Fitting a Minibinder to an FMN Reductase-like Protein

A phenylalanine on a loop, flanked by polar groups and a hydrophobic leucine and proline, marked the binding site on the target, an NADPH-dependent FMN reductase-like domain-containing protein from the Terrabacteria group. A 92-residue minibinder laid its first helix across this loop and the neighboring helices, with its third helix alongside. All structures and binding outcomes described here were computed predictions, not measurements.

Target sequence: MKFVAIAGTNKIGSTNRMLIEFIRSRYSYKADIEVLDISGLPVYSKVPEPEVPQCVLDLAQAISSSDGVIISTPEYDHSVPAVLMNALEWLSYGIHPFYNKPVLIVGASFGTLGTSRAQLHLRRMLDAPELHAFVLPSSEFLVDHSLQAFDDNGQLKDGKLTAKLDSMVDSFIELASAAGSVSPRQYEQEDMKRYAYVSSPDSPVYDEWRSARGSSAEDAA

Starting binder: GDGDSDEDKERRRLRVQIFVLVYARYVERMLMRFRARPDVDAAKFQRVRARAQAIFREGVREYLDANPPNLEEFKPILLKYVARINELVAEN

Predicted starting complex, target first:
Amino acid sequence: MKFVAIAGTNKIGSTNRMLIEFIRSRYSYKADIEVLDISGLPVYSKVPEPEVPQCVLDLAQAISSSDGVIISTPEYDHSVPAVLMNALEWLSYGIHPFYNKPVLIVGASFGTLGTSRAQLHLRRMLDAPELHAFVLPSSEFLVDHSLQAFDDNGQLKDGKLTAKLDSMVDSFIELASAAGSVSPRQYEQEDMKRYAYVSSPDSPVYDEWRSARGSSAEDAA
Amino acid sequence: GDGDSDEDKERRRLRVQIFVLVYARYVERMLMRFRARPDVDAAKFQRVRARAQAIFREGVREYLDANPPNLEEFKPILLKYVARINELVAEN
């Protein structure tokens, strides 16, 4: 099983980078985890038919070929950092590697809130039609006081917090395995092209698509 | 399973959410493909959608009754109902 991991910052020495490296090391016996770099992406501009930079294509390919994505986000001004928003904008324009991709959201903050507001914001972004990710439901992982959260070896000091992360990673592996069992990755790319077409207000099938969305899992409960 | 701790109950609740999420997304995808077929009009779509909703409810009920403790026991239920959705679409 292969995951990719993104620290939602361009800052070297970020505690969100430390959290990603801790996750990669601790769970290496369960999954191969490749850390991706978003710091070199050019600023996204929504223009007609832009040439997509190779670094964006490489990022999209790494995500598409993975079984899931782990994102560790800091919180800047109660929100997702600009560098992470920029990456998601590139990955929602003409290419859609997040479509039905399992996502685990974690975060680390210097203060007491552990990036809780940024995580809610990120979950909302990933639900957008052009992203449409499988974010692990009912999950929240918050590392507060993050400058003091790691020991000299980069391990989380708090055993209860680590045990919570172990459980969340096991649940994320379950989501990734279930999603992979019902959808080939190449097949999902073709589905996203169809999803983007039918979800457009200008589409001739838009009204039918909107009616079909009324058949939610809530009707089954 | 054994040891109905609060942690065990929470893990089981999350598995229900995972099952429902993956299953609902699959049903949605198959219905979107079905609607895009040139031979499918609105009346045919509504009839197949209603049958898919019934199959979906049946699968959620079977999952809840079984209450699987792990992925190995959860996946056969998921794949059984995925196959039933595939059959519905293929038959119409």

Each variant was made from the best design so far, called the reference, and compared with it. Residues numbered 100 or higher belong to the target, and the others named here belong to the binder.

The first swap was Tyr26 to His, in helix 1, where the tyrosine rested against the target's Val182. The predicted binding outlook was positive, and the variant became the reference. Histidine kept that contact, while Val22 also reached Val182 and Glu28 engaged His132 and Trp209. The smaller ring may have let the helix settle more closely.

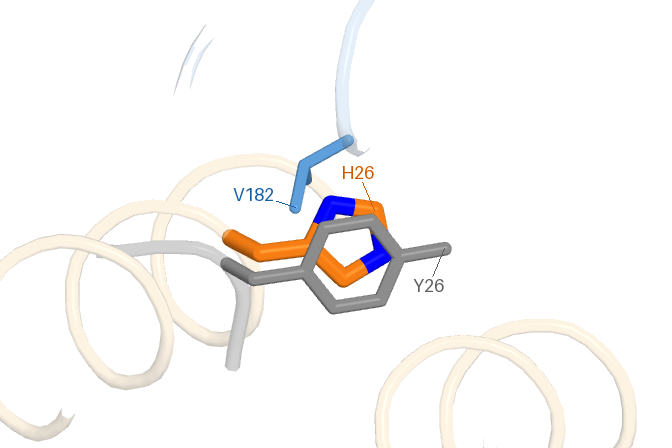
Tyr26 to His beside Val182, with the old side chain gray, the new one orange and the target residue blue. These views use one predicted model apiece and draw its polar contacts as dashes; only those that persist from model to model count as bonds in the text.

Ala36 to Glu replaced a small helix 1 residue that touched the target's Tyr197. The computed call was worse. Glutamate formed a salt bridge with Arg194, but Arg35 lost Val205 and Glu208, and Glu28 left Trp209. The new charge pair apparently did not repay the disturbance around it.

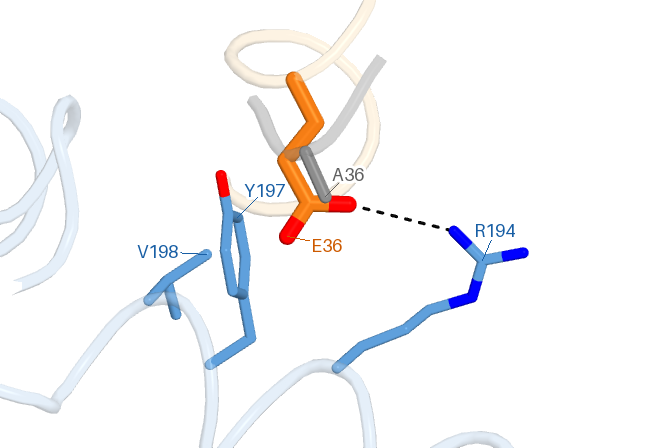
Ala36 to Glu, with target residues Arg194, Tyr197 and Val198.

In helix 3, Leu71 to Tyr changed a side chain lying against the target's Glu174. Binding was predicted to stay about the same, and leucine was retained. Tyrosine met Ala178 and hydrogen-bonded to the Ser177 backbone, while Arg29 lost its bond to Ser183, suggesting an even trade.

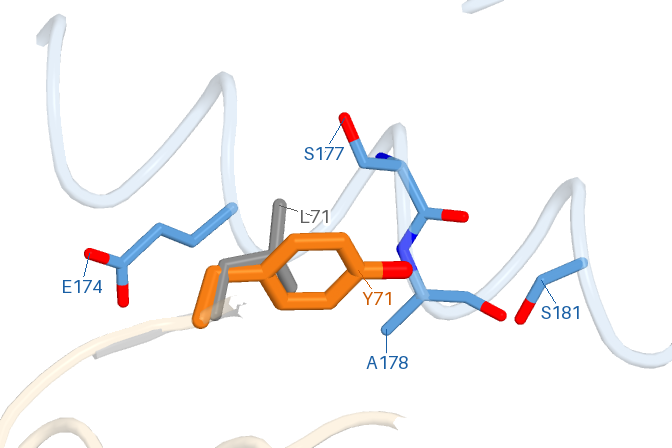
Leu71 to Tyr, with target residues Glu174, Ser177, Ala178 and Ser181.

Arg13 to Ala shortened a helix 1 residue that had no lasting contact with the target. The swap was expected to make a looser binder. Alanine made no contact either, yet Glu28 parted from Trp209, and Phe45 and Arg49 from Ala212. Contacts at position 13 itself did not explain the result.

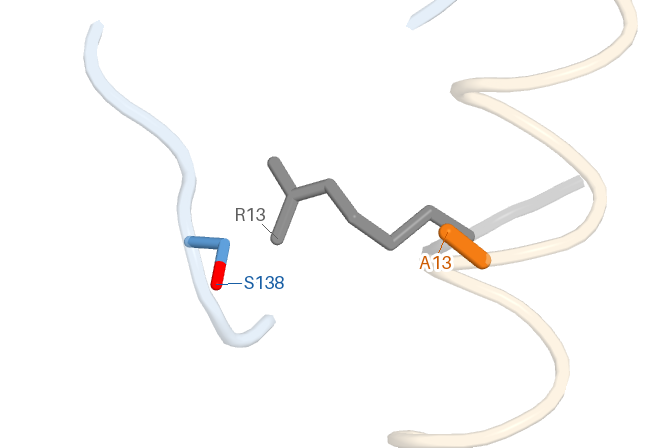
Arg13 to Ala near the target's Ser138.

Arg25 to Val altered a helix 1 residue that lay against the target's His132 and Phe134 and hydrogen-bonded to Asn100 and the His132 backbone. In the predictions, this variant fell far below the reference. Valine kept only Phe134, Glu28 lost its bond to His132, and the binder shifted position. A short hydrocarbon probably could not replace arginine's reach and hydrogen-bond donors.

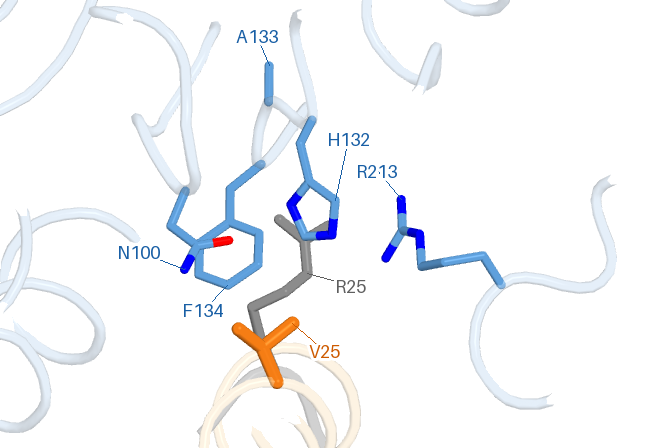
Arg25 to Val, with target residues Asn100, His132, Ala133 and Phe134.

One variant combined Ile18 to Val, Leu31 to Val and Ala36 to Thr in helix 1 with Phe45 to Gly in helix 2. Ile18 had nestled among the target's Leu136, Ser171 and Leu175, Leu31 had grazed Trp209, and Ala36 and Phe45 had met Tyr197 and Ala212, respectively. The modelled outlook was strongly negative. Val18 held only Leu175, and the other three lost steady contact. Lost packing was a plausible cause, though no single swap could be blamed.

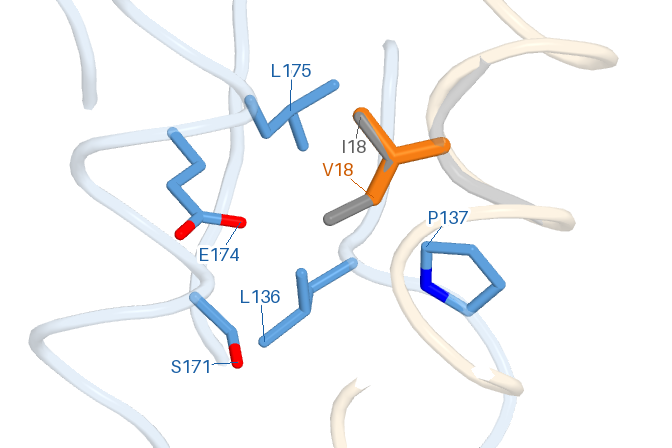
Ile18 to Val, with target residues Leu136, Ser171 and Leu175.

Leu14 to Ile moved the branch point of a helix 1 side chain packed against the target's Leu136, Pro137 and Ser171. The computed call was better, making this the new reference. Isoleucine only brushed those residues, but Arg11 gained contact with Ser167, and Phe45 with Trp209. The benefit may therefore have come from a small adjustment of the wider interface.

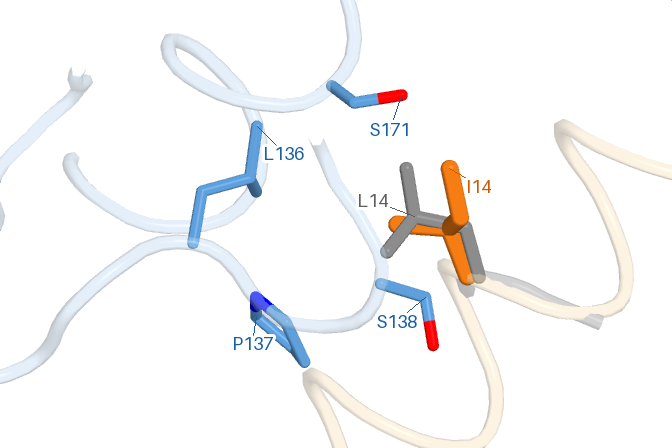
Leu14 to Ile, with target residues Leu136, Pro137, Ser138 and Ser171.

A turn away, Arg11 to His replaced a residue that formed salt bridges with the target's Asp170 and Glu174, hydrogen-bonded to Ser171 and touched Ser167. The swap was predicted to weaken binding greatly. Histidine merely grazed Ser171. Being shorter and mostly uncharged, it was presumably unable to span the two carboxylates.

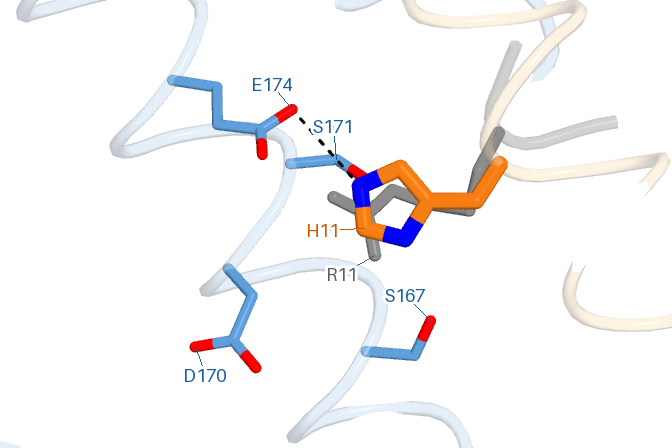
Arg11 to His, with target residues Ser167, Asp170, Ser171 and Glu174.

Ala24 to Ser added a hydroxyl at a helix 1 position without a steady target partner. The binder was expected to be neither tighter nor looser, and the reference stood. Serine found no partner either, which probably explained the indifference.

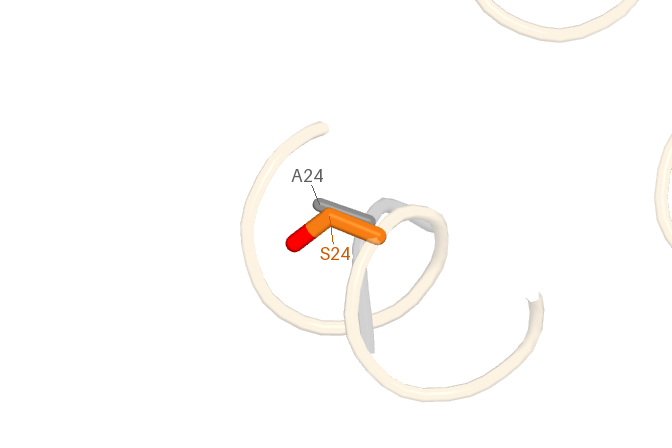
Ala24 to Ser, with no target residue close enough to be drawn.

Phe74 to Met exchanged a helix 3 ring that leaned on the target's Ala178. The variant roughly matched the reference in predicted binding and was set aside. Methionine only skimmed Ala178, and Arg11 lost its hold on Ser167 and Asp170. The contacts did not reveal why these losses were tolerated.

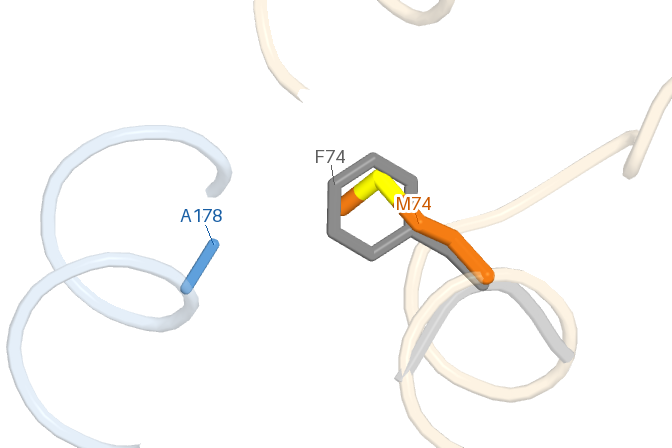
Phe74 to Met beside the target's Ala178.

Glu7 to Asn removed a charge early in helix 1, where glutamate touched the target's Ser167. The predicted outlook was neutral, so glutamate stayed. Asparagine hydrogen-bonded to the same serine, apparently replacing one modest interaction with another.

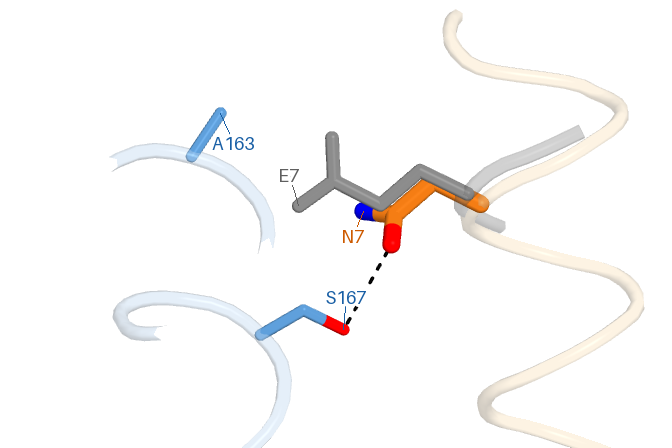
Glu7 to Asn, with target residues Ala163 and Ser167.

Ile18 to Trp enlarged the helix 1 residue seated among the target's Leu136, Pro137, Ser171 and Leu175. The computed call was far worse. The binder could no longer be placed reliably, so no new contacts could be assigned. The indole was probably too bulky for this hydrophobic recess.

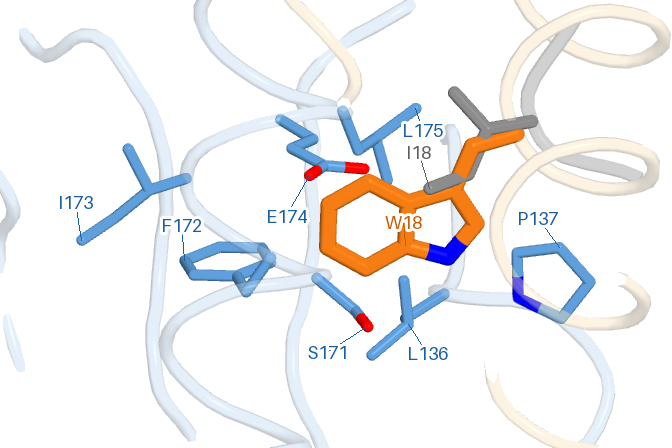
Ile18 to Trp laid onto the earlier design's pose, with target residues including Leu136, Pro137, Ser171 and Leu175.

Another variant joined Ile18 to Leu and Arg35 to Val in helix 1 with Phe45 to Asn and Phe56 to Val in helix 2. Ile18 had occupied its recess, Arg35 had touched Val205 and paired with Glu208, Phe45 had lain against Glu208 and Trp209, and Phe56 had brushed Ser216. Together the swaps were predicted to weaken binding sharply. Leu18 traded Leu136 and Ser171 for Glu174, Val35 touched Glu208 without a salt bridge, and Asn45 and Val56 made only glancing contacts. Altered shape and lost charge pairing could both have contributed.

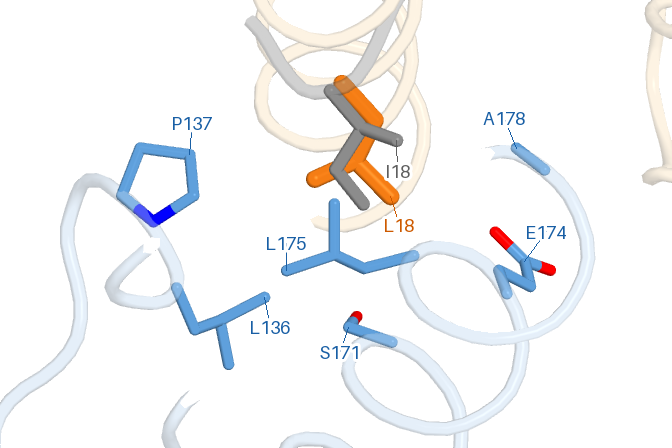
Ile18 to Leu, with target residues Leu136, Pro137, Ser171, Glu174 and Leu175.

Val20 to Thr and Ala24 to Ser in helix 1 were tried with Phe74 to Met and Lys75 to Leu in helix 3. Val20 had grazed the target's Ala220, Ala24 had lacked a partner, Phe74 had rested on Ala178, and Lys75 had hydrogen-bonded to Ser177. The set was expected to make a tighter binder, and all four swaps entered the reference. Leu75 packed against Ala178, which Met74 touched lightly, while Thr20 and Ser24 had no steady contacts. Arg29 also regained its bond to Ser183. Leucine may have suited the nonpolar surface at Ala178, but although the swaps at 24 and 74 had been neutral alone, no variant isolated its contribution.

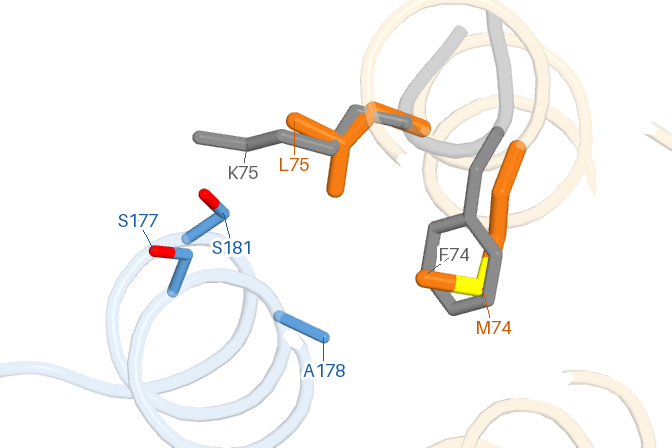
Lys75 to Leu and Phe74 to Met, with target residues Ser177, Ala178 and Ser181.

Glu7 to Leu and Arg25 to Glu in helix 1 came with Ala42 to Ile and Arg61 to Gly in helix 2. Arg25 had hydrogen-bonded to the target's Asn100 and the backbone of His132 and Ala133, while the other three had just reached Ser167, Glu208 and Ala220, respectively. The variant greatly underperformed the reference in the predictions. Leu7 packed against Ala163 and Lys164, and Ile42 against Glu208, while Gly61 lost contact. Glu25 kept Phe134 and bonded to His132 but gave up Asn100 and the backbone bonds. That loss was a likely contributor, since a carboxylate cannot donate to carbonyls, though the accompanying swaps left the cause uncertain.

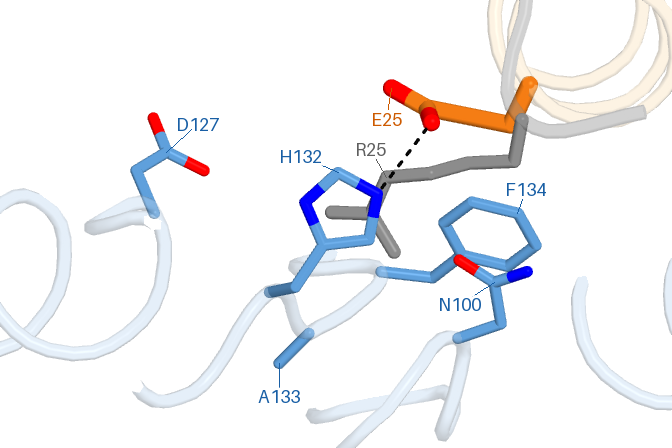
Arg25 to Glu, with target residues Asn100, Asp127, His132, Ala133 and Phe134.

Leu79 to Trp placed an indole in helix 3, where leucine met the target's Ser181. The modelled outlook was neutral, and the reference was kept. Tryptophan preserved the contact and added a hydrogen bond to the serine, which may have been worth little in competition with water.

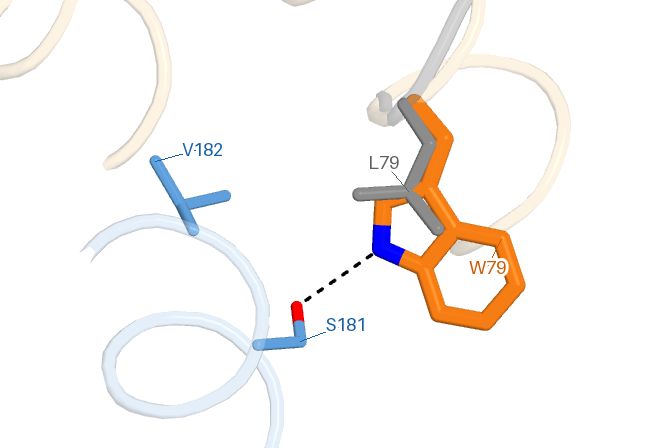
Leu79 to Trp, with target residues Ser181 and Val182.

Arg33 to Ala trimmed a helix 1 residue that paired with the target's Asp191 while lying near its Arg194. The computed call was no real difference, and arginine stayed. Alanine just brushed Arg194. Removing an attraction and a repulsion together may have left the balance unchanged.

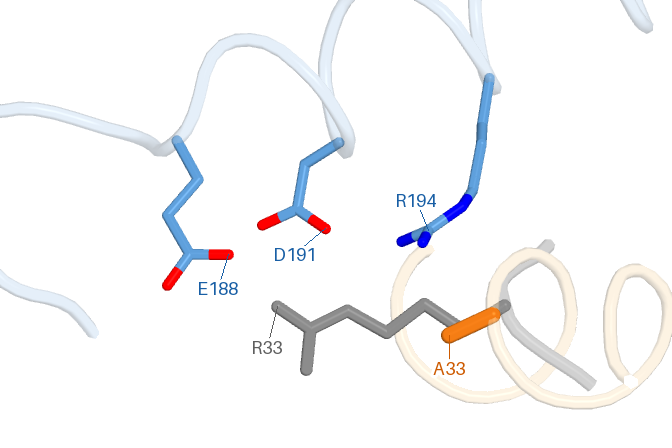
Arg33 to Ala, with target residues Glu188, Asp191 and Arg194.

Arg25 to Leu changed the helix 1 residue that engaged the target's Asn100, His132, Ala133 and Phe134. The swap was predicted to weaken binding. Like valine, leucine kept only Phe134, and Glu28 again lost its bond to His132. Hydrophobic contact alone seemed insufficient at this loop.

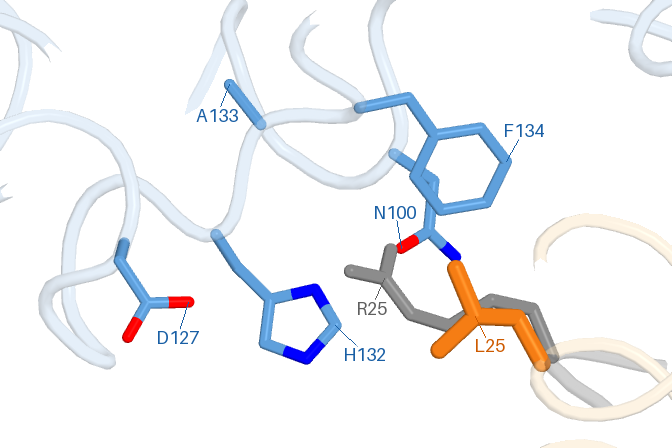
Arg25 to Leu, with target residues Asn100, His132, Ala133 and Phe134.

The best design overall carried Leu14 to Ile, Val20 to Thr, Ala24 to Ser, Tyr26 to His, Phe74 to Met and Lys75 to Leu. It was predicted to bind far better than the starting design, with a confidently modelled interface.

Final binder: GDGDSDEDKERRRIRVQIFTLVYSRHVERMLMRFRARPDVDAAKFQRVRARAQAIFREGVREYLDANPPNLEEMLPILLKYVARINELVAEN

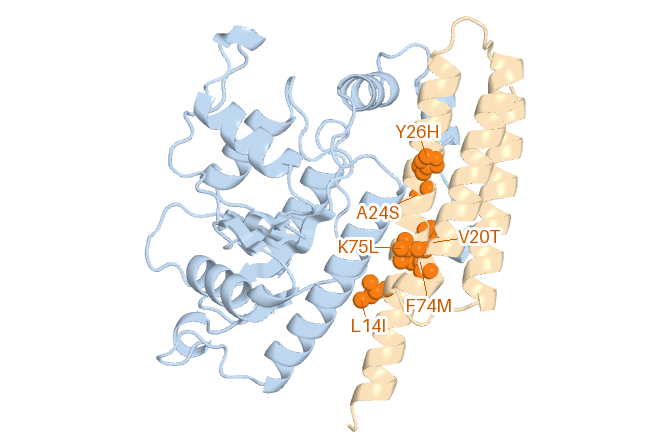
The whole final complex, with the target pale blue, the binder pale orange and the side chains that differ from the start as orange spheres.

For this target, the predictions favored a first helix with two arginines flanking a hydrophobic center. Arg11 paired with the target's Asp170 and Glu174, and Arg25 lay against Phe134 while donating hydrogen bonds to Asn100 and the loop backbone. Between them, Ile18 fitted against Leu136 and Leu175, and Leu21 covered Phe134 and Pro137. Isoleucine was preferred to leucine at 14, histidine to tyrosine at 26, and arginine to alanine at 13. The best design also presented helix 3 leucines to the surface around Ala178 and Val182, and kept Glu28, Arg35 and Phe45 against the target helix bearing Glu208 and Trp209.

Binder positions 7, 24, 33, 71, 74 and 79 tolerated the single swaps tried. The predictions argued against replacing Arg11 or Arg25, putting a bulky ring at 18, introducing glutamate at 36, or shrinking several packing residues at once.